User: The target is an HTH merR-type domain-containing protein.

Target sequence: MRIGELSRLTATPVDTIRHYEREGLLAPPPRTDAGYRVYGPPDAERLYFIRRCRSLDMNLAEVRALLALQGEGHDGANGAGVHALLDAHIGHVSARIAALQELEKELRALRARCQGDEPACAILESLAEPGAELPPKSHIGNSH

Starting minibinder: SLSEAEIRAQFLEHLDTLRDEFPGYSDATLFQAFRQYIAYKEENGDDDDEDFDAFTFLRRYLQ

This is the structural model for those sequences.
């Protein structure tokens, strides 16, 4: 099949398929005499695997590591390596959950400024009061 | 030629991978670079070239 059909079949953009070829996640396809790339069922299967990994929020480096472990010859022989890689990814996800939990605490504290009989605008006044200015995001570390 | 809505739809399809490959850039910066890629592709008509796609273009454009 041509790259356009592979793209539609796997819901993967053409430019992403080309990027995966360049990065070694997809094998270089053979070409026709006219120079067109020719893809087969193994290429679609590889793209489905990549999409499943991406749906778990794995980046391309993590996907590449999983593909390397799969290519070492047996699924069972690489179980410890797969477990270690997945545990590291769970660690990354847990760190993001902790960061979102801190953001939630900050929002709840802000919302609590309007508990009871306080005016509806108390939250807006609280956001405006600390000098009425947003912290400059680019001023960290600036000095002469 | 592609409309603004079509360009944005294509950009959104690539966005997660663009963020992974260009982590130091905002979505707005990535979108502007992607628009330049679409404009270049429409003028030059290059398709199926292994060395030319959005990722190779943006890597050079964003330097």
């Amino acid at each position: 099949m041509r790259i356009g059909e592979l793209s539609r079949l796997t819901a993967t953009p053409v430019d992403t398929i080309r990027h995966y070829e360049r990065e070694g996640l997809l094998a270089p396809p053979p070409r026709t005499d006219a120079g067109y790339r020719v893809y087969g069922p193994p290429d679609a299967e590889r793209l489905y695997f990549i999409r499943r990994c991406r749906s778990l929020d794995m980046n391309l480096a993590e996907v590449r590591a999983l593909l390397a472990l799969q290519g070492e010859g047996h699924d069972g022989a690489n179980g410890a390596g797969v477990h270690a890689l997945l545990d590291a990814h769970i660690g990354h996800v847990s760190a993001r959950i902790a960061a979102l939990q801190e953001l939630e605490k900050e929002l709840r504290a802000l919302r609590a400024r309007c508990q009871g009989d306080e005016p509806a605008c108390a939250i807006l006044e609280s956001l405006a009061e600390p000098g009425a200015e947003l912290p400059p995001k680019s001023h960290i570390g600036n000095s002469h | 030629s592609l409309s603004e809505a079509e360009i944005r739809a294509q950009f959104l399809e690539h966005l997660d991978t663009l963020r992974d490959e260009f982590p130091g850039y905002s979505d707005a910066t990535l979108f502007q670079a992607f628009r330049q890629y679409i404009a270049y592709k429409e003028e030059n008509g290059d398709d199926d070239d292994e060395d030319f796609d959005a990722f190779t273009f943006l890597r050079r454009y964003l330097q």

Advisor: Every structure and binding outcome here is predicted rather than measured.

User: For the first trial, tell me what the binder mutations D53→A/A54→G do to affinity.

Advisor: They lower predicted affinity, so the starting design remains the parent, the best design so far. A loop loses an acid and helix 3 gains a flexible glycine, but neither design docks reliably, so contacts cannot explain the drop.

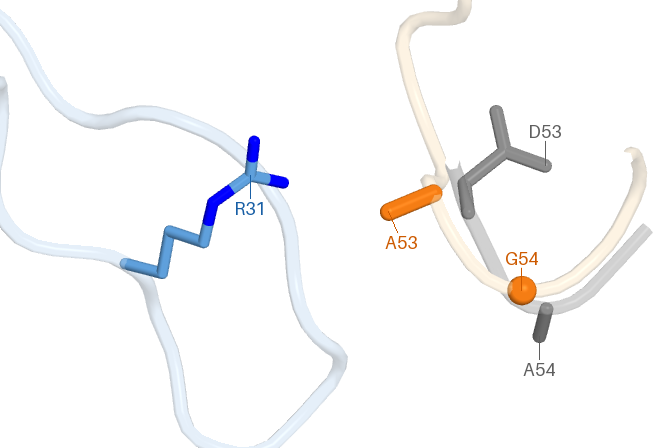
D53→A/A54→G near target R31, old binder overlaid on the new pose, with old side chains gray, new ones orange and target residues blue. The close-ups each come from a single predicted structure, whose polar contacts are dashed; only those that persist from model to model count as bonds in the text.

User: What does E50→S do to affinity?

Advisor: It leaves predicted affinity about the same and is not kept. With either glutamate or serine in this loop position, the binder has no dependable placement.

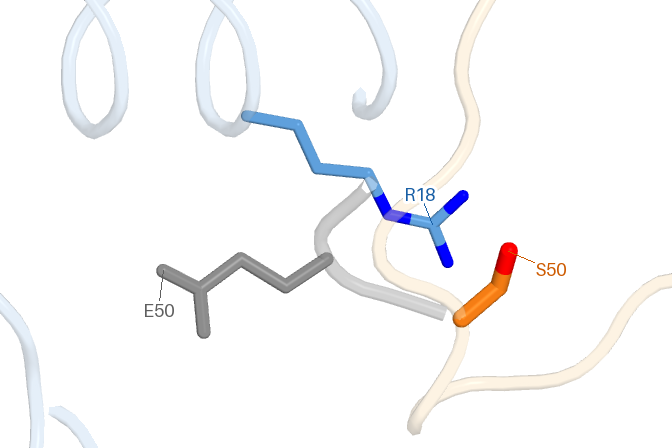
E50→S near target R18, old binder overlaid on the new pose.

User: Does E50→Q/T56→Y bind more poorly than the parent, as my colleague thinks?

Advisor: No, predicted binding is comparable, and the parent stays. The backbone of Q50 hydrogen-bonds to target R37, and Y56 in helix 3 rests against target R22, but these contacts bring no clear advantage.

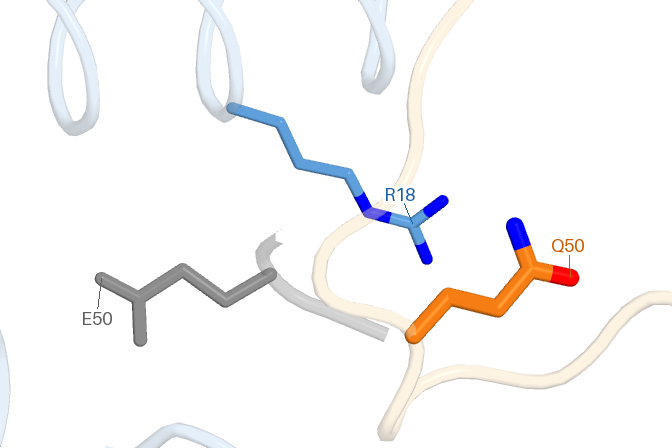
E50→Q near target R18, old binder overlaid on the new pose.

User: Tell me what D20→E/D48→E/A54→L does.

Advisor: It raises predicted affinity and becomes the parent. The binder now has a defined placement. In helix 1, E20 forms a salt bridge with target R54, lies against N59 and hydrogen-bonds to the L60 backbone. Loop residue E48 pairs with target R2 and contacts I3 and R18. L54 rests on target D15 and hydrogen-bonds to it through its own backbone. Longer side chains may supply the reach, though no single mutation can take the credit.

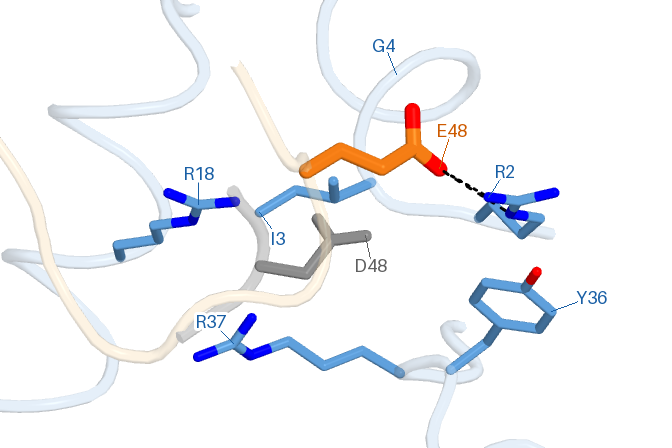
D48→E with target R2, I3, R18 and R37.

User: What does T17→V do to affinity?

Advisor: It raises predicted affinity and is carried forward. In helix 1, threonine's hydrogen bond to target R54 gives way to light contact with target H19, Y20, R54 and L60. Valine is similar in size but nonpolar, which probably suits this partly hydrophobic patch. Binder E20 also gains packing against target L60, and binder F55 against target D15.

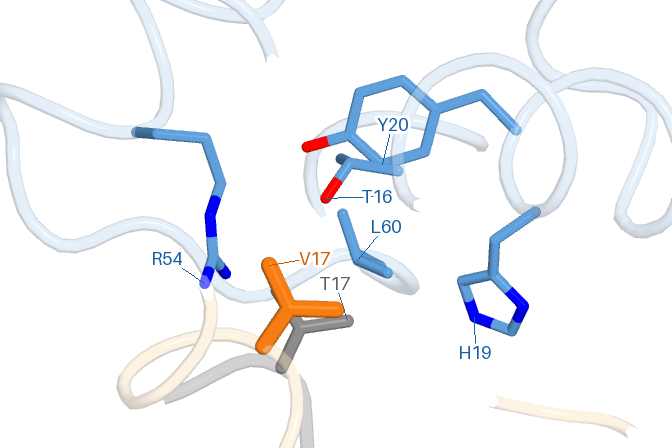
T17→V with target H19, Y20, R54 and L60.

User: My colleague asks how E13→R/V17→Q/L54→R compares with the parent.

Advisor: It is predicted to bind far more poorly and is dropped. In the parent, E13 grazes target P13, V17 sits by the partly hydrophobic patch and L54 lies on target D15. The variant has no reliable placement, perhaps because two nonpolar contacts turn polar and two arginines approach an arginine-rich surface.

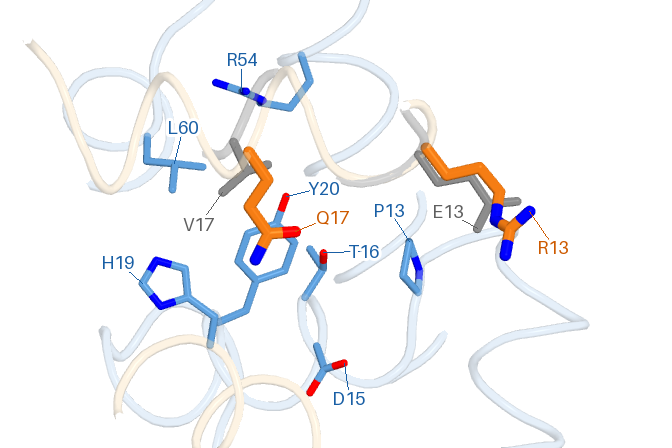
V17→Q/E13→R overlaid on the parent's pose, near target P13, H19 and Y20.

User: Tell me what E13→M/H14→Y/D46→L does.

Advisor: It leaves predicted affinity about level, so the parent stays. M13 packs more fully on target P13. Y14 keeps histidine's contact there and adds packing and a hydrogen bond with target D15, while position 46 stays unengaged. Binder Q-free position 56 trades packing on target R22 for a hydrogen bond, and binder E48 loses its salt bridge to target R2, possibly offsetting the gains.

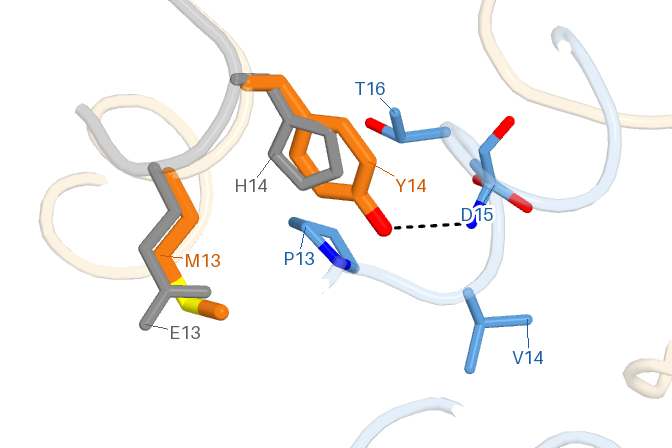
H14→Y/E13→M with target P13 and D15.

User: What does E13→T/D53→N/L54→S do to affinity?

Advisor: It sharply reduces predicted affinity and is discarded. The parent's D53 forms a salt bridge with target R22 and lies against D15 and R18. Asparagine lacks the charge, and serine offers less surface than leucine to target D15. Either could explain why docking becomes uncertain, though the mutation beside target P13 may contribute.

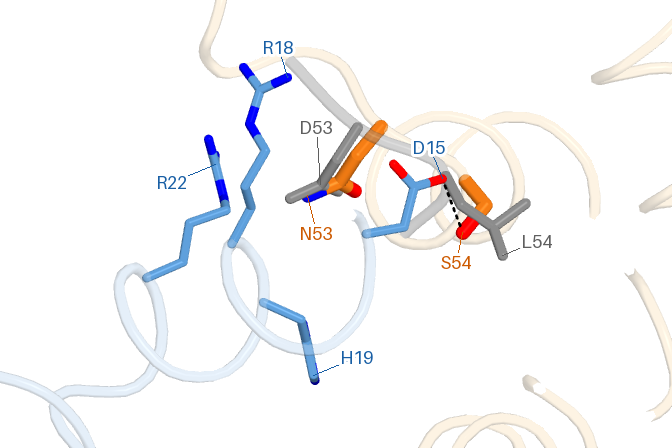
D53→N/L54→S with target D15, R18 and R22.

User: My colleague wonders whether E21→Q/D47→Y/D51→A binds more weakly or more strongly than the parent.

Advisor: Far more weakly, by prediction, so the parent stands. Before mutation, E21 rests on target H19, D47 brushes target R18 and D51 pairs with target R22. Afterward, no convincing pose remains. Removing three acids plausibly weakens attraction to this basic surface.

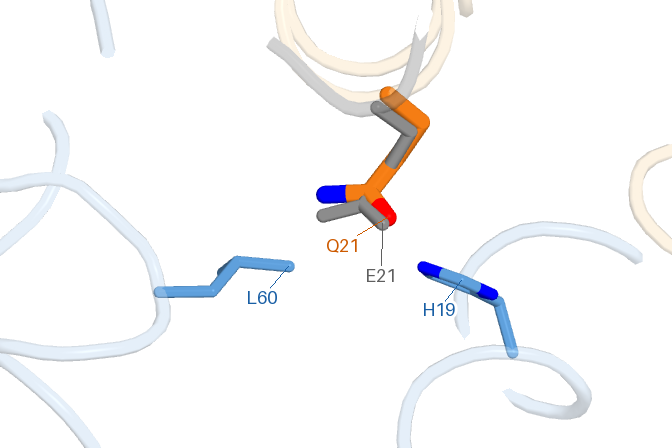
E21→Q with target H19 and L60.

User: Tell me what T56→Q/L58→A does.

Advisor: It raises predicted affinity and becomes the parent. In helix 3, Q56 keeps threonine's packing against target R22 and adds a hydrogen bond, which its longer amide side chain is suited to accept. Position 58 makes no lasting target contact either way, but an indirect effect is possible.

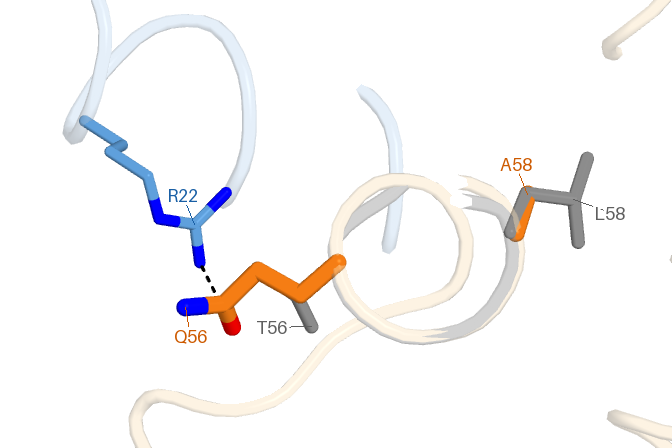
T56→Q/L58→A with target R22.

User: What does E48→Y/D49→N/E50→Y do to affinity?

Advisor: It greatly reduces predicted affinity and is not kept. In the parent's loop, E48 touches target I3, D49 lies on target Y36, and the backbones of E48 and E50 hydrogen-bond to target R37. The variant finds no settled position, perhaps through lost negative charge, the bulk of two tyrosines, or both.

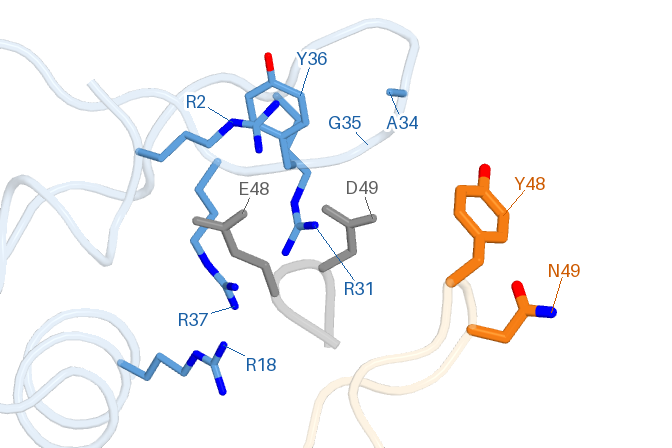
D49→N/E48→Y overlaid on the parent's pose, near target R2, Y36 and R37.

User: What should I tell my colleague about L54→P relative to the parent?

Advisor: It is expected to bind far more poorly, so leucine stays. L54 packs against target D15 and makes a backbone hydrogen bond to it. Proline has no backbone NH to donate and restricts the chain, which likely explains the loss of a reliable pose.

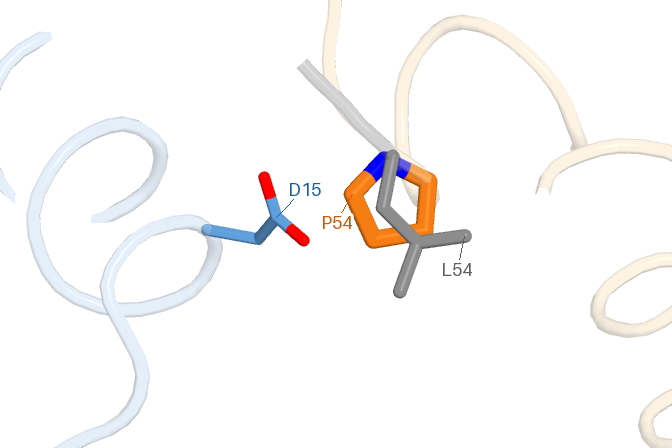
L54→P with target D15.

User: Tell me what E48→D/L54→V does.

Advisor: It leaves predicted affinity essentially unchanged, and the parent stays. V54 preserves both contacts with target D15, suggesting that a smaller hydrophobic residue suffices. D48 keeps its charge and its backbone hydrogen bond to target R37 but leaves target I3. Binder D51 also loses a backbone hydrogen bond to target R22.

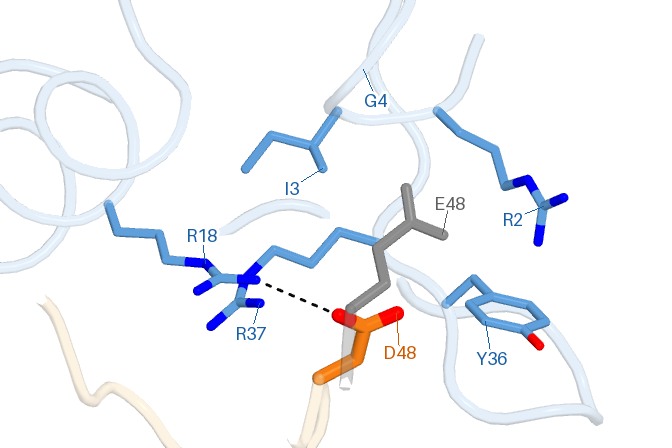
E48→D with target R2, I3 and R37.

User: What does D49→P/F55→P do to affinity?

Advisor: It cuts predicted affinity steeply and is dropped. The parent's D49 lies on target Y36 and its F55 on target D15 and H19, whereas the variant cannot be placed with confidence. The prolines remove an acid and an aromatic ring, and may distort the loop and helix 3.

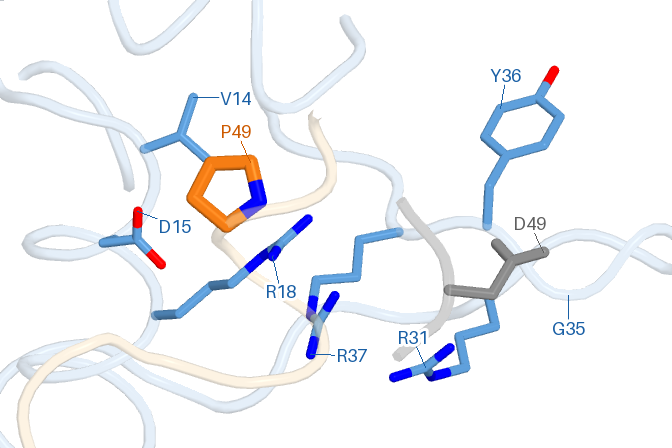
D49→P overlaid on the parent's pose, near target R18, Y36 and R37.

User: My colleague asks where V17→G/E20→S/F55→N stands against the parent.

Advisor: Far below it in predicted binding, so it is set aside. Glycine removes the side chain by the partly hydrophobic patch, serine cannot form E20's salt bridge to target R54, and asparagine replaces the ring against target D15 and H19. Any of these might account for the uncertain docking.

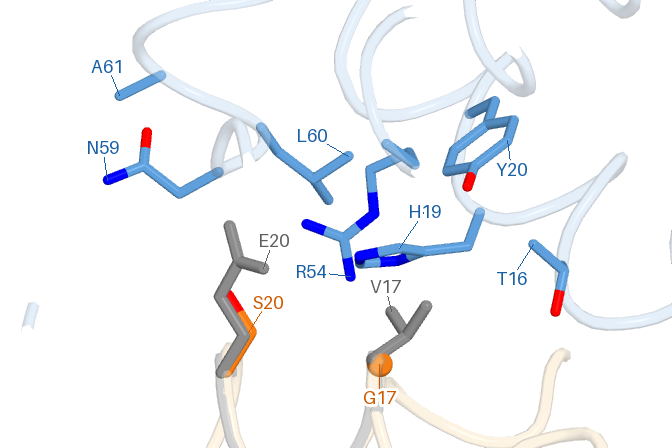
E20→S/V17→G overlaid on the parent's pose, near target H19, R54 and L60.

User: Tell me what E21→A/D46→L/E50→S does.

Advisor: It raises predicted affinity and becomes the parent. The smaller A21 only grazes target H19, and binder V17 now packs there. L46 stays unengaged, while position 50 moves its backbone hydrogen bond from target R37 to R18. Binder D51 likewise switches from target R22 to R18, and binder E48 from target I3 to V14. The gain may reflect this rearrangement as a whole, since E50→S alone makes little difference in the starting design.

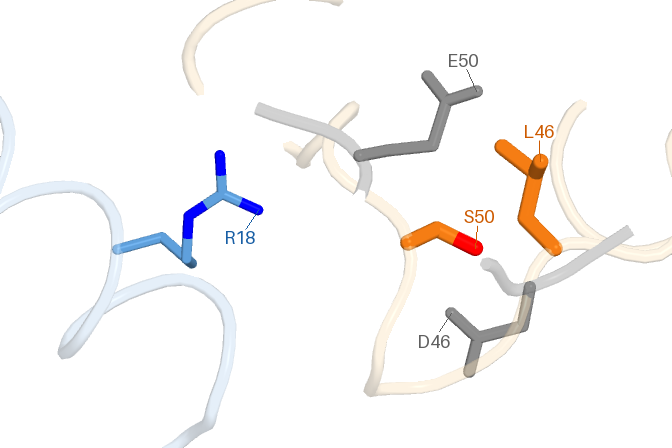
E50→S/D46→L with target R18.

User: What does D49→M/D51→E do to affinity?

Advisor: It reduces predicted affinity severely and is discarded. In this parent, D49 pairs with target R2 and contacts Y36 and R37, while D51 forms salt bridges with target R31 and R37. Methionine removes one charge and glutamate may misplace the other, which could be why no dependable pose emerges.

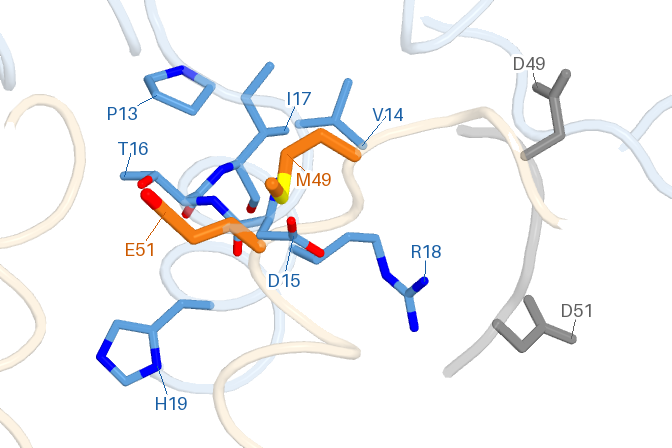
D51→E/D49→M overlaid on the parent's pose, near target V14, D15 and R18.

User: My colleague wonders whether E20→D/S50→D binds differently from the parent.

Advisor: Yes, it is predicted to bind more poorly, so the parent stays. D20 still touches target L60 but loses the hydrogen bond there, the packing on target N59 and the salt bridge to target R54, probably because aspartate is shorter. D50 only skims target R18 and R37, without serine's backbone hydrogen bond. Smaller contacts shift elsewhere, and either mutation could be responsible.

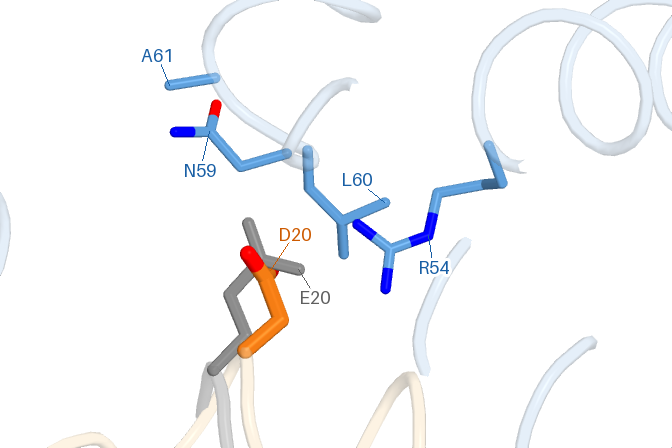
E20→D with target R54, N59 and L60.

User: Which design is best overall?

Advisor: The one carrying T17→V/D20→E/E21→A/D46→L/D48→E/E50→S/A54→L/T56→Q/L58→A, which is predicted to bind far better than the start, with a confidently modelled interface.

Final sequence: SLSEAEIRAQFLEHLDVLREAFPGYSDATLFQAFRQYIAYKEENGLDEDSDFDLFQFARRYLQ

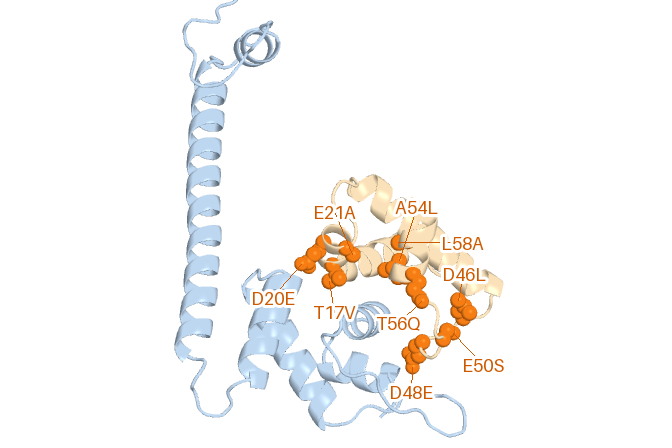
The final complex, target pale blue and binder pale orange, with side chains that differ from the start as orange spheres.

User: What does this target want from a binder?

Advisor: The predictions favor an acidic loop facing the target's arginines: binder E48 pairs with target R8, D49 with R2, D51 with R31 and R37, and D53 with R18 and R22.

In helix 1, they favor a small nonpolar residue at 17 against target H19, and glutamate at 20 to reach target R54 and the L60 backbone. Binder H14 adds packing on target P13, and Y37 in helix 2 hydrogen-bonds to target D15.

In helix 3, they favor leucine or valine at 54 with its backbone free to bond to target D15, phenylalanine at 55 against target D15 and H19, and glutamine at 56 beside target R22.

They disfavor proline at 54. On the less direct evidence of combined mutations, they also disfavor removing the loop's salt-bridging acids, shortening E20, and placing polar side chains at 17, 54 or 55.